Editing a minibinder against bacterial L-serine dehydratase

The target, L-serine dehydratase: MFTYEYTTLRELQEHADQSGLTLSEVVVRHEMETAEASETDVRALMASRLDVFRESVAAGLNDTGRSVSGLVGGDAAKLQAQQALLLGPLAHKAAVYALAVSEANAKMFKVVACPTAGSCGIVPAVLMAAAEELEATEEQRVNALFTAAGIGAVVSRNATVAGAVGGCQAECGTAAGMAAAAVAELAGGSNEAVMHAFALCLKNVLGLACDPVAGLVEVPCVKRNAVFAVMAVAAAEMALAGVRSVIPPDEVIEAMAEIGRLMPVALKETSDGGLAKTKTGKEITKRLEKEMNKN

The starting binder, 86 residues long: MTSKELAELYLAILEAETPEEVKEVIDEFLKKSGDKKLMLLKLKQIFISNEVFSEVDDEEDIVEYLIKSKGKNKEIKEAFKKYAVN

In silico complex, binder last:
Amino acid sequence: MFTYEYTTLRELQEHADQSGLTLSEVVVRHEMETAEASETDVRALMASRLDVFRESVAAGLNDTGRSVSGLVGGDAAKLQAQQALLLGPLAHKAAVYALAVSEANAKMFKVVACPTAGSCGIVPAVLMAAAEELEATEEQRVNALFTAAGIGAVVSRNATVAGAVGGCQAECGTAAGMAAAAVAELAGGSNEAVMHAFALCLKNVLGLACDPVAGLVEVPCVKRNAVFAVMAVAAAEMALAGVRSVIPPDEVIEAMAEIGRLMPVALKETSDGGLAKTKTGKEITKRLEKEMNKN
Amino acid sequence: MTSKELAELYLAILEAETPEEVKEVIDEFLKKSGDKKLMLLKLKQIFISNEVFSEVDDEEDIVEYLIKSKGKNKEIKEAFKKYAVN
């Protein structure tokens, strides 16, 4: 058994609290044990993920053309060009970056799955926007990613991150919760505040269907990434102020898993319900199927 | 193509044992669909977690991931089996 073994968020936090460590420091040690790798190697790999985040954002902002299907593209640049009217600078930037990464994914540019390709815009957007506004060091950015990864691993173990199994609560909900935790730690939150940022964020989207139009990570997925990035910032802000989830973080994960089991298959990435089954959603699907030369 | 037919296609991909078998399943689907980029995007959405893809038309990277990650996709396979059952 490894020294920093954990299977629940409670155990992860207990390791951190008992050792006087941050959550990120526990996750780094856990990764070193499981990968049988040096701290330098574990950190270098995570740093390379941060480089991909930067590339994905740049690709989405610089390439304003349409996606392969023609359904999305250019919205990140459009939002970036507009002065923030309703959001503060950090939240506005997070929305811009989430659109950018999600559009980049829809165009087959390189992205990091966090935890999936369909939710790939949320963690990078929140982390980069917050890190820029807080003037975080490279080391602090890498640490925040370890915290996100550790939480994502627990969700994957005890529930799912797959939309085909648990709906979009499992993909975008988990990603937003991971991002909320990461930015709460980045902003100097206690281990307790970080865990509550996750819980506050995820609990609000339980039951969220995975209903992509035509089975593509475009509608509603691209814009959902942006809205969820803003929600993650809000959840982190509340947790940093001392707002706590009455339902403990691990129990929010359990509730998500139960809801996923109860959710009809039509709402789990089959494009057989929700937005995909609207008049417009069906028309788009029909058009794209004809373009695919279905005999 | 029906949602059940799509689930059966995804199961065939998960059951393929070699990169060549995965490519054969993809090619058979492409004869019906005609848009390789849309197919690859769907596969990326369903099966890829914690992986990085570069470039449009990187079928080889997706194929290699699918082979390497078959154990990681076990829960997805079970979900689609349940949906595809007659």

The target site includes a short strand, Val111 to Ala113, flanked by loops bearing Met108, Lys110 and Pro115. Nearby helices supply both nonpolar side chains, such as Met46 and Leu145, and polar ones, such as Arg49 and Asn105. All structures and binding effects here are computed, not measured. The starting binder, which cannot be reliably placed on the target, serves as the first lead.

1. Against the target, the Leu40→Pro variant is predicted to perform worse than the current lead. Neither design has a dependable pose, but proline plausibly disrupts the binder's third helix, where this residue sits.

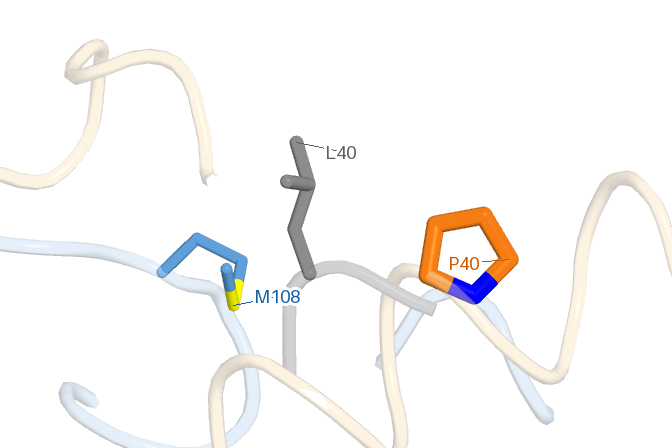
Leu40→Pro near target Met108, with the old side chain gray, the new one orange and the target blue. Each close-up shows one of several predicted models, with close polar atoms joined by dashes; the discussion ignores those that don't recur across predictions.

2. With Leu41→Lys/Glu55→Asp, binding is expected to decrease. The edits put a charge in the third helix and shorten an acidic side chain in the binder's strand. Placement remains uncertain, so contacts cannot explain the loss.

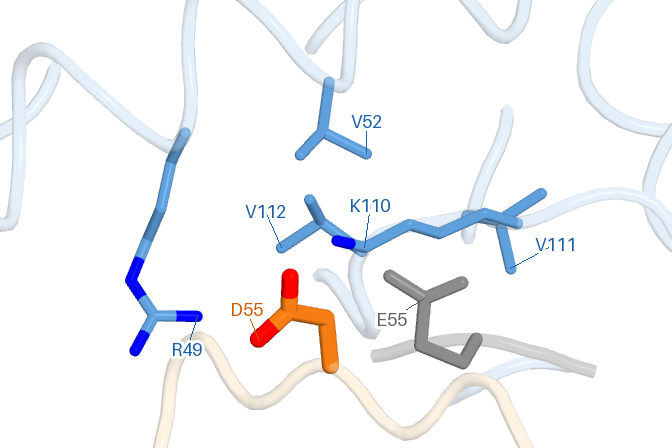
Glu55→Asp near target Arg49, Val52 and Lys110, with the old binder laid onto the new pose.

3. Relative to the current lead, Ser54→Val makes a far better binder in the prediction. A defined pose appears, in which Val54, in the binder's strand, forms a backbone-to-backbone hydrogen bond with target Ala113. Branched valine favors an extended backbone, so it may ready the strand for pairing. This variant becomes the current lead.

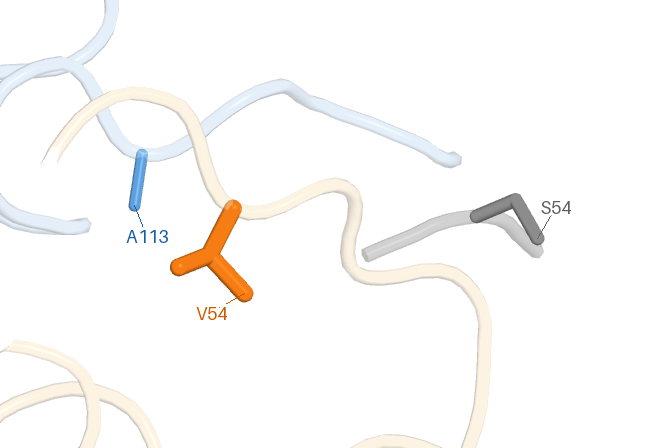
Ser54→Val beside target Ala113, with the old binder laid onto the new pose.

4. Asp57→Glu/Ala79→Phe weakens predicted binding. Loop residue 57 still rests against target Lys110, while residue 79, in the fifth helix, trades a faint contact with target Ala164 for packing against Val265 and Thr270. However, the binder's Lys37, Lys42 and Gln45 lose contacts, suggesting that the bulky ring may shift the binder.

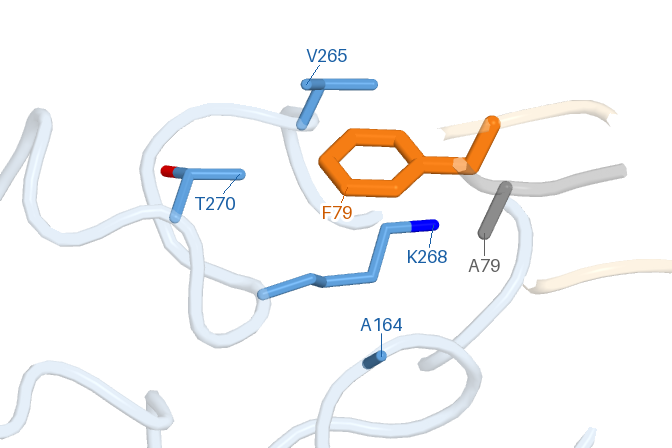
Ala79→Phe among target Ala164, Val265, Lys268 and Thr270.

5. The Leu41→Phe/Tyr83→Asn variant, set against the current lead, is modelled as a far weaker binder. Leu41 lay against target Ala106 and Met108, while Tyr83, in the fifth helix, met target Val265 and Thr270 and hydrogen-bonded to Asp272. The pose now becomes unreliable, perhaps through crowding at the first position, lost packing at the second, or both.

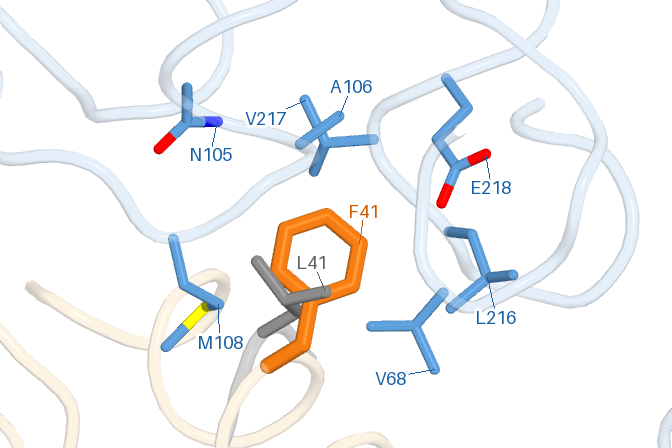
Leu41→Phe near target Ala106, Met108 and Val217.

6. In predicted binding, the Met1→Phe variant is impaired. The binder's first residue grazes target Glu289 and now also Met292. Elsewhere, binder Glu55 gains contact with target Arg49, but the hydrogen bond to target Gly118 and packing against Val123 disappear. The light terminal contacts offer no clear cause.

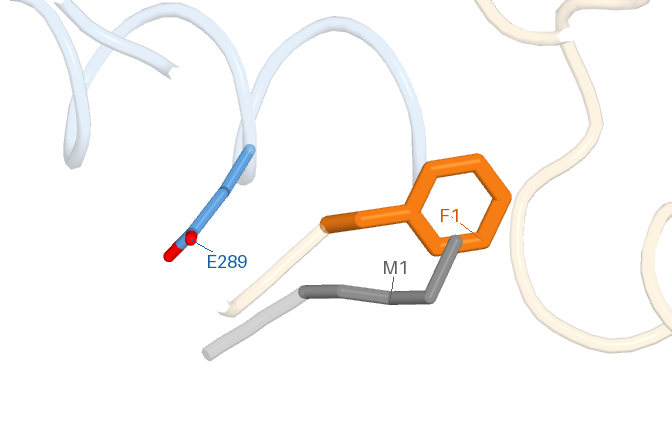
Met1→Phe beside target Glu289.

7. The Ile48→Tyr/Phe53→Val variant is predicted to perform far worse than the current lead, and its placement becomes uncertain. Of these loop residues, Ile48 only skimmed the target, whereas Phe53 filled a nonpolar target pocket that includes Met46, Val112, Leu145 and Met178. Valine is probably too small for that space, though Tyr48 may share the blame.

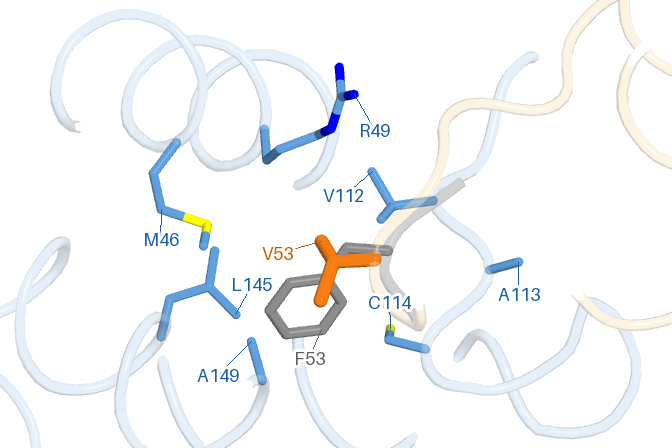
Phe53→Val among target Met46, Val112, Cys114 and Leu145.

8. With Gln45→Asn/Asn50→Gly, binding is expected to increase. In the third helix, Gln45 hydrogen-bonded to target Gly118, Glu171 and Glu269; the shorter Asn45 bonds to target Asn105 instead and stays against Val217. Loop residue 50 exchanges a slight touch on target Ser156 for a backbone hydrogen bond with Pro115, and binder Ile48 gains another with target Ala117. Glycine's flexibility may permit this pairing, but neither edit is tested alone. Both are carried forward.

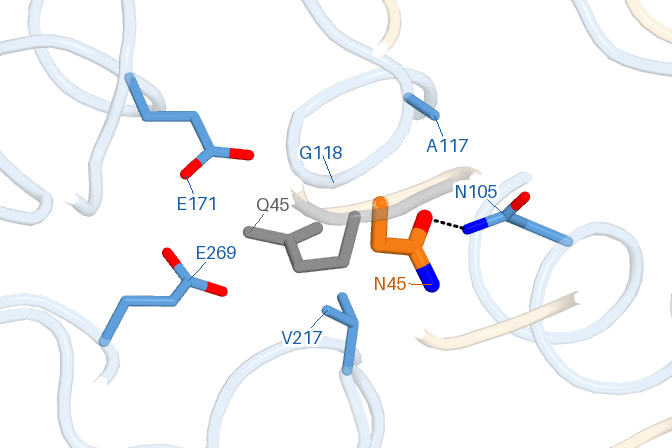
Gln45→Asn among target Asn105, Gly118, Glu171, Val217 and Glu269.

9. Relative to the current lead, Val52→His gives a roughly equivalent binder in the prediction. This loop position swaps packing against target Glu31 for a hydrogen bond to it, while binder Ser49 loses contact with target Thr116. The changes may offset each other, and the edit is not kept.

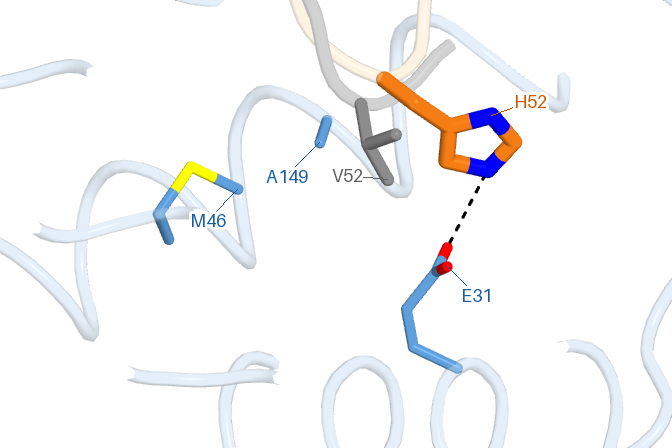
Val52→His near target Glu31, Met46 and Ala149.

10. Val52→His/Ala79→Val has essentially no effect on predicted binding. His52 again bonds to target Glu31, Val79 only brushes target Ala164, Val265 and Lys268, and binder Ile46 gains contact with target Ala164. Valine seems tolerated at 79, but the current lead stays.

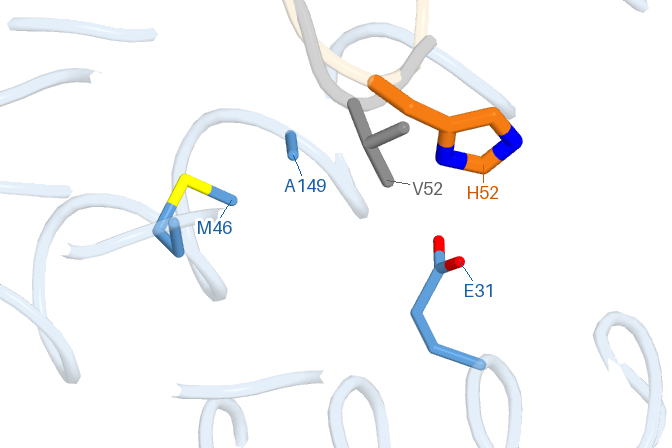
Val52→His in the double variant, with target Glu31, Met46 and Ala149.

11. The Met1→Tyr/Lys44→Met variant is modelled as a far weaker binder than the current lead. Lys44, in the third helix, hydrogen-bonded to both the backbone and side chain of target Asn105 and lay against Met108 and Ala117. Methionine cannot donate those bonds and merely grazes target Ala117. Binder Asn45 and Ile48 lose their hydrogen bonds too. Removing lysine is a likely cause, although residue 1 also loses its backbone bond to target Glu289.

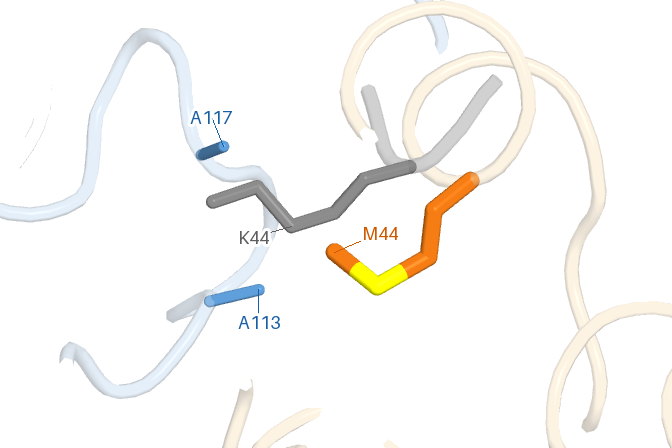
Lys44→Met near target Ala113 and Ala117, with the old binder laid onto the new pose.

12. In computed binding, the Glu75→Asp variant is impaired. Either side chain reaches from the fifth helix to target Val165, so the local contact does not explain the decline. Farther away, binder Val52 and Ile62 lose their respective contacts with target Glu31 and Met108.

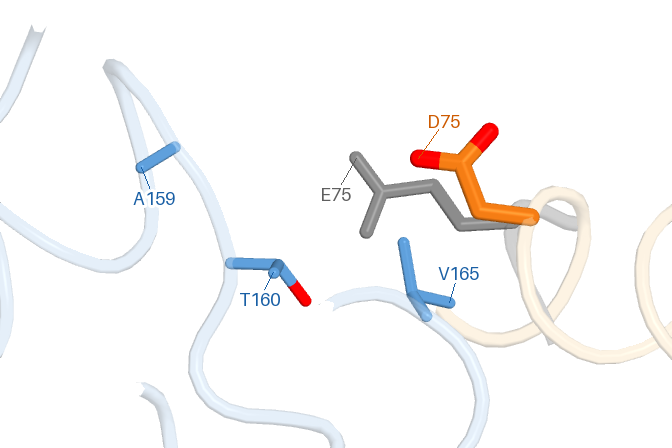
Glu75→Asp near target Ala159, Thr160 and Val165.

13. The Lys32→Ile variant is predicted to perform about on par with the current lead. This second-helix position has only glancing contact with target Asn293 either way, which may explain its tolerance. Binder Lys44 loses its packing against target Met108, and the edit is not kept.

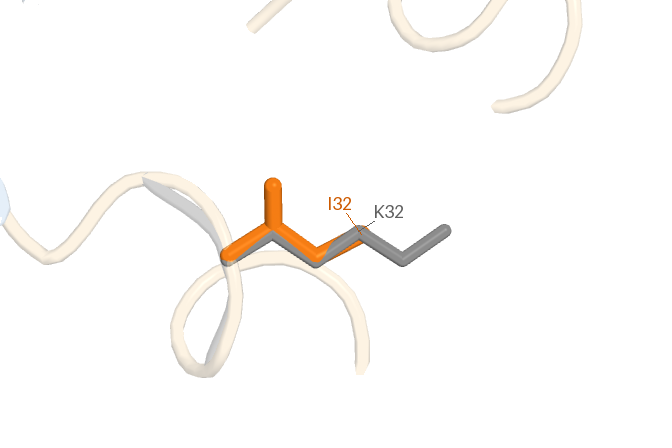
Lys32→Ile, with no target residue close enough to draw.

14. With Ser33→Asn/Leu40→Ala/Ile48→Lys/Glu55→Arg, binding is expected to fall sharply, and no dependable pose remains. Ser33 had little contact, but Leu40 lay against target Met108, Ile48 paired with target Ala117, and Glu55 formed a salt bridge with target Lys110. Reversing that charge probably causes repulsion, and alanine offers less packing surface, but the four effects cannot be separated.

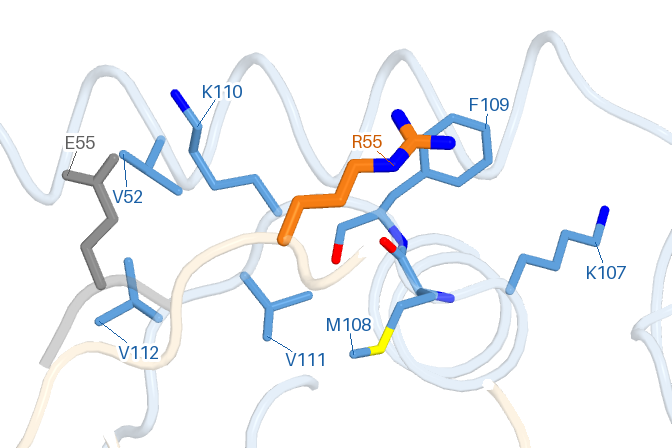
Glu55→Arg near target Val52 and Lys110, with the variant laid onto the earlier design's pose.

15. Relative to the current lead, Ser3→Asn/Ile46→Thr/Ser49→Leu/Ala79→Val makes a better binder in the prediction. Loop residue 49 moves from target Thr116 to Val161 and Ala162, a nonpolar patch that suits leucine. Residue 3, in the first helix, trades a hydrogen bond to target Thr270 for packing, residue 46 loosens its contact with target Glu269, and residue 79 still touches only lightly. Binder Lys42 gains a hydrogen bond to the backbone of target Gly215, though some packing against target Leu216 and Met292 is lost. Leu49 may contribute, but no edit is isolated, and all four are carried forward.

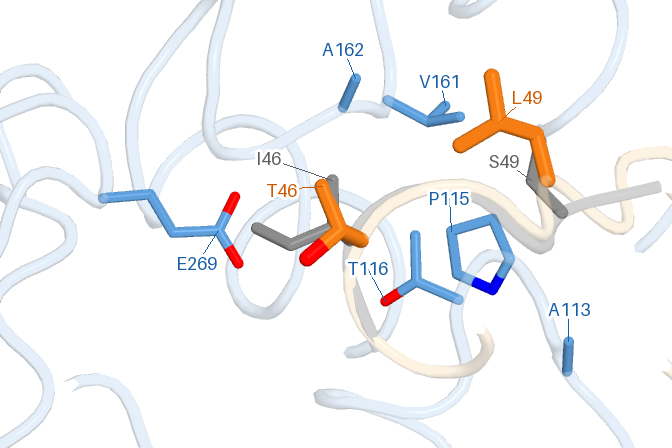
Ser49→Leu/Ile46→Thr near target Thr116, Val161, Ala162 and Glu269.

16. Leu49→Val/Glu51→Met/Val54→Trp/Glu75→Tyr greatly weakens predicted binding. Val49 reaches target Val161 but no longer Ala162, and loop residue 51 gives up its hydrogen bond to target Ser156, only brushing Pro115. Trp54 keeps the backbone bond to target Ala113, while Tyr75 adds target Thr160 to its contact with Val165. The loop's losses may outweigh that gain, though the added bulk could also matter. The current lead stays.

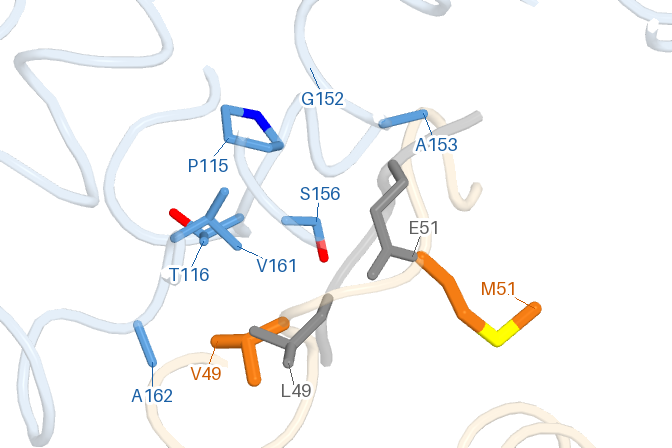
Glu51→Met/Leu49→Val near target Pro115, Ser156, Val161 and Ala162.

The best design comes from step 15 and carries Ser3→Asn/Gln45→Asn/Ile46→Thr/Ser49→Leu/Asn50→Gly/Ser54→Val/Ala79→Val. It has a confidently modelled interface and is predicted to bind far better than the start.

Its sequence: MTNKELAELYLAILEAETPEEVKEVIDEFLKKSGDKKLMLLKLKNTFILGEVFVEVDDEEDIVEYLIKSKGKNKEIKEVFKKYAVN

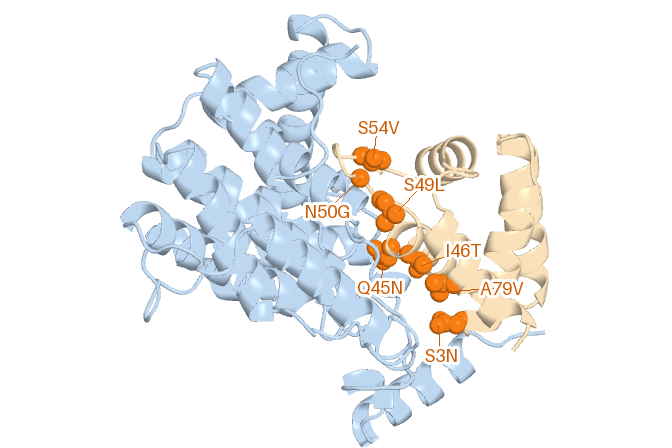
The final complex, with the target pale blue, the binder pale orange and the side chains that differ from the start as orange spheres.

The predictions favor a binder that pairs its backbone with target Val111, Ala113 and Pro115, here through Val56, Val54 and Gly50. Strand-friendly valine at 54 is the only gain traced to a single edit. Around this pairing, they favor nonpolar side chains of fitting size: Phe53 in the target's Met46 pocket, Leu40 and Leu41 against target Met108, and Leu49 against target Val161 and Ala162. The ring of Tyr83 adds packing against target Val265 and Thr270.

The preferred polar partners are Lys44 and Asn45 for target Asn105, Glu51 for target Ser156, and Glu55 near target Arg49 and Lys110. On the binder, the predictions argue directly against proline at 40, phenylalanine at 1 and aspartate at 75. With less certainty, because the edits came in groups, they also discourage shrinking Phe53 or Tyr83, placing bulky rings at 41 or 79, removing the hydrogen-bonding groups at 44 or 51, and reversing the charge at 55.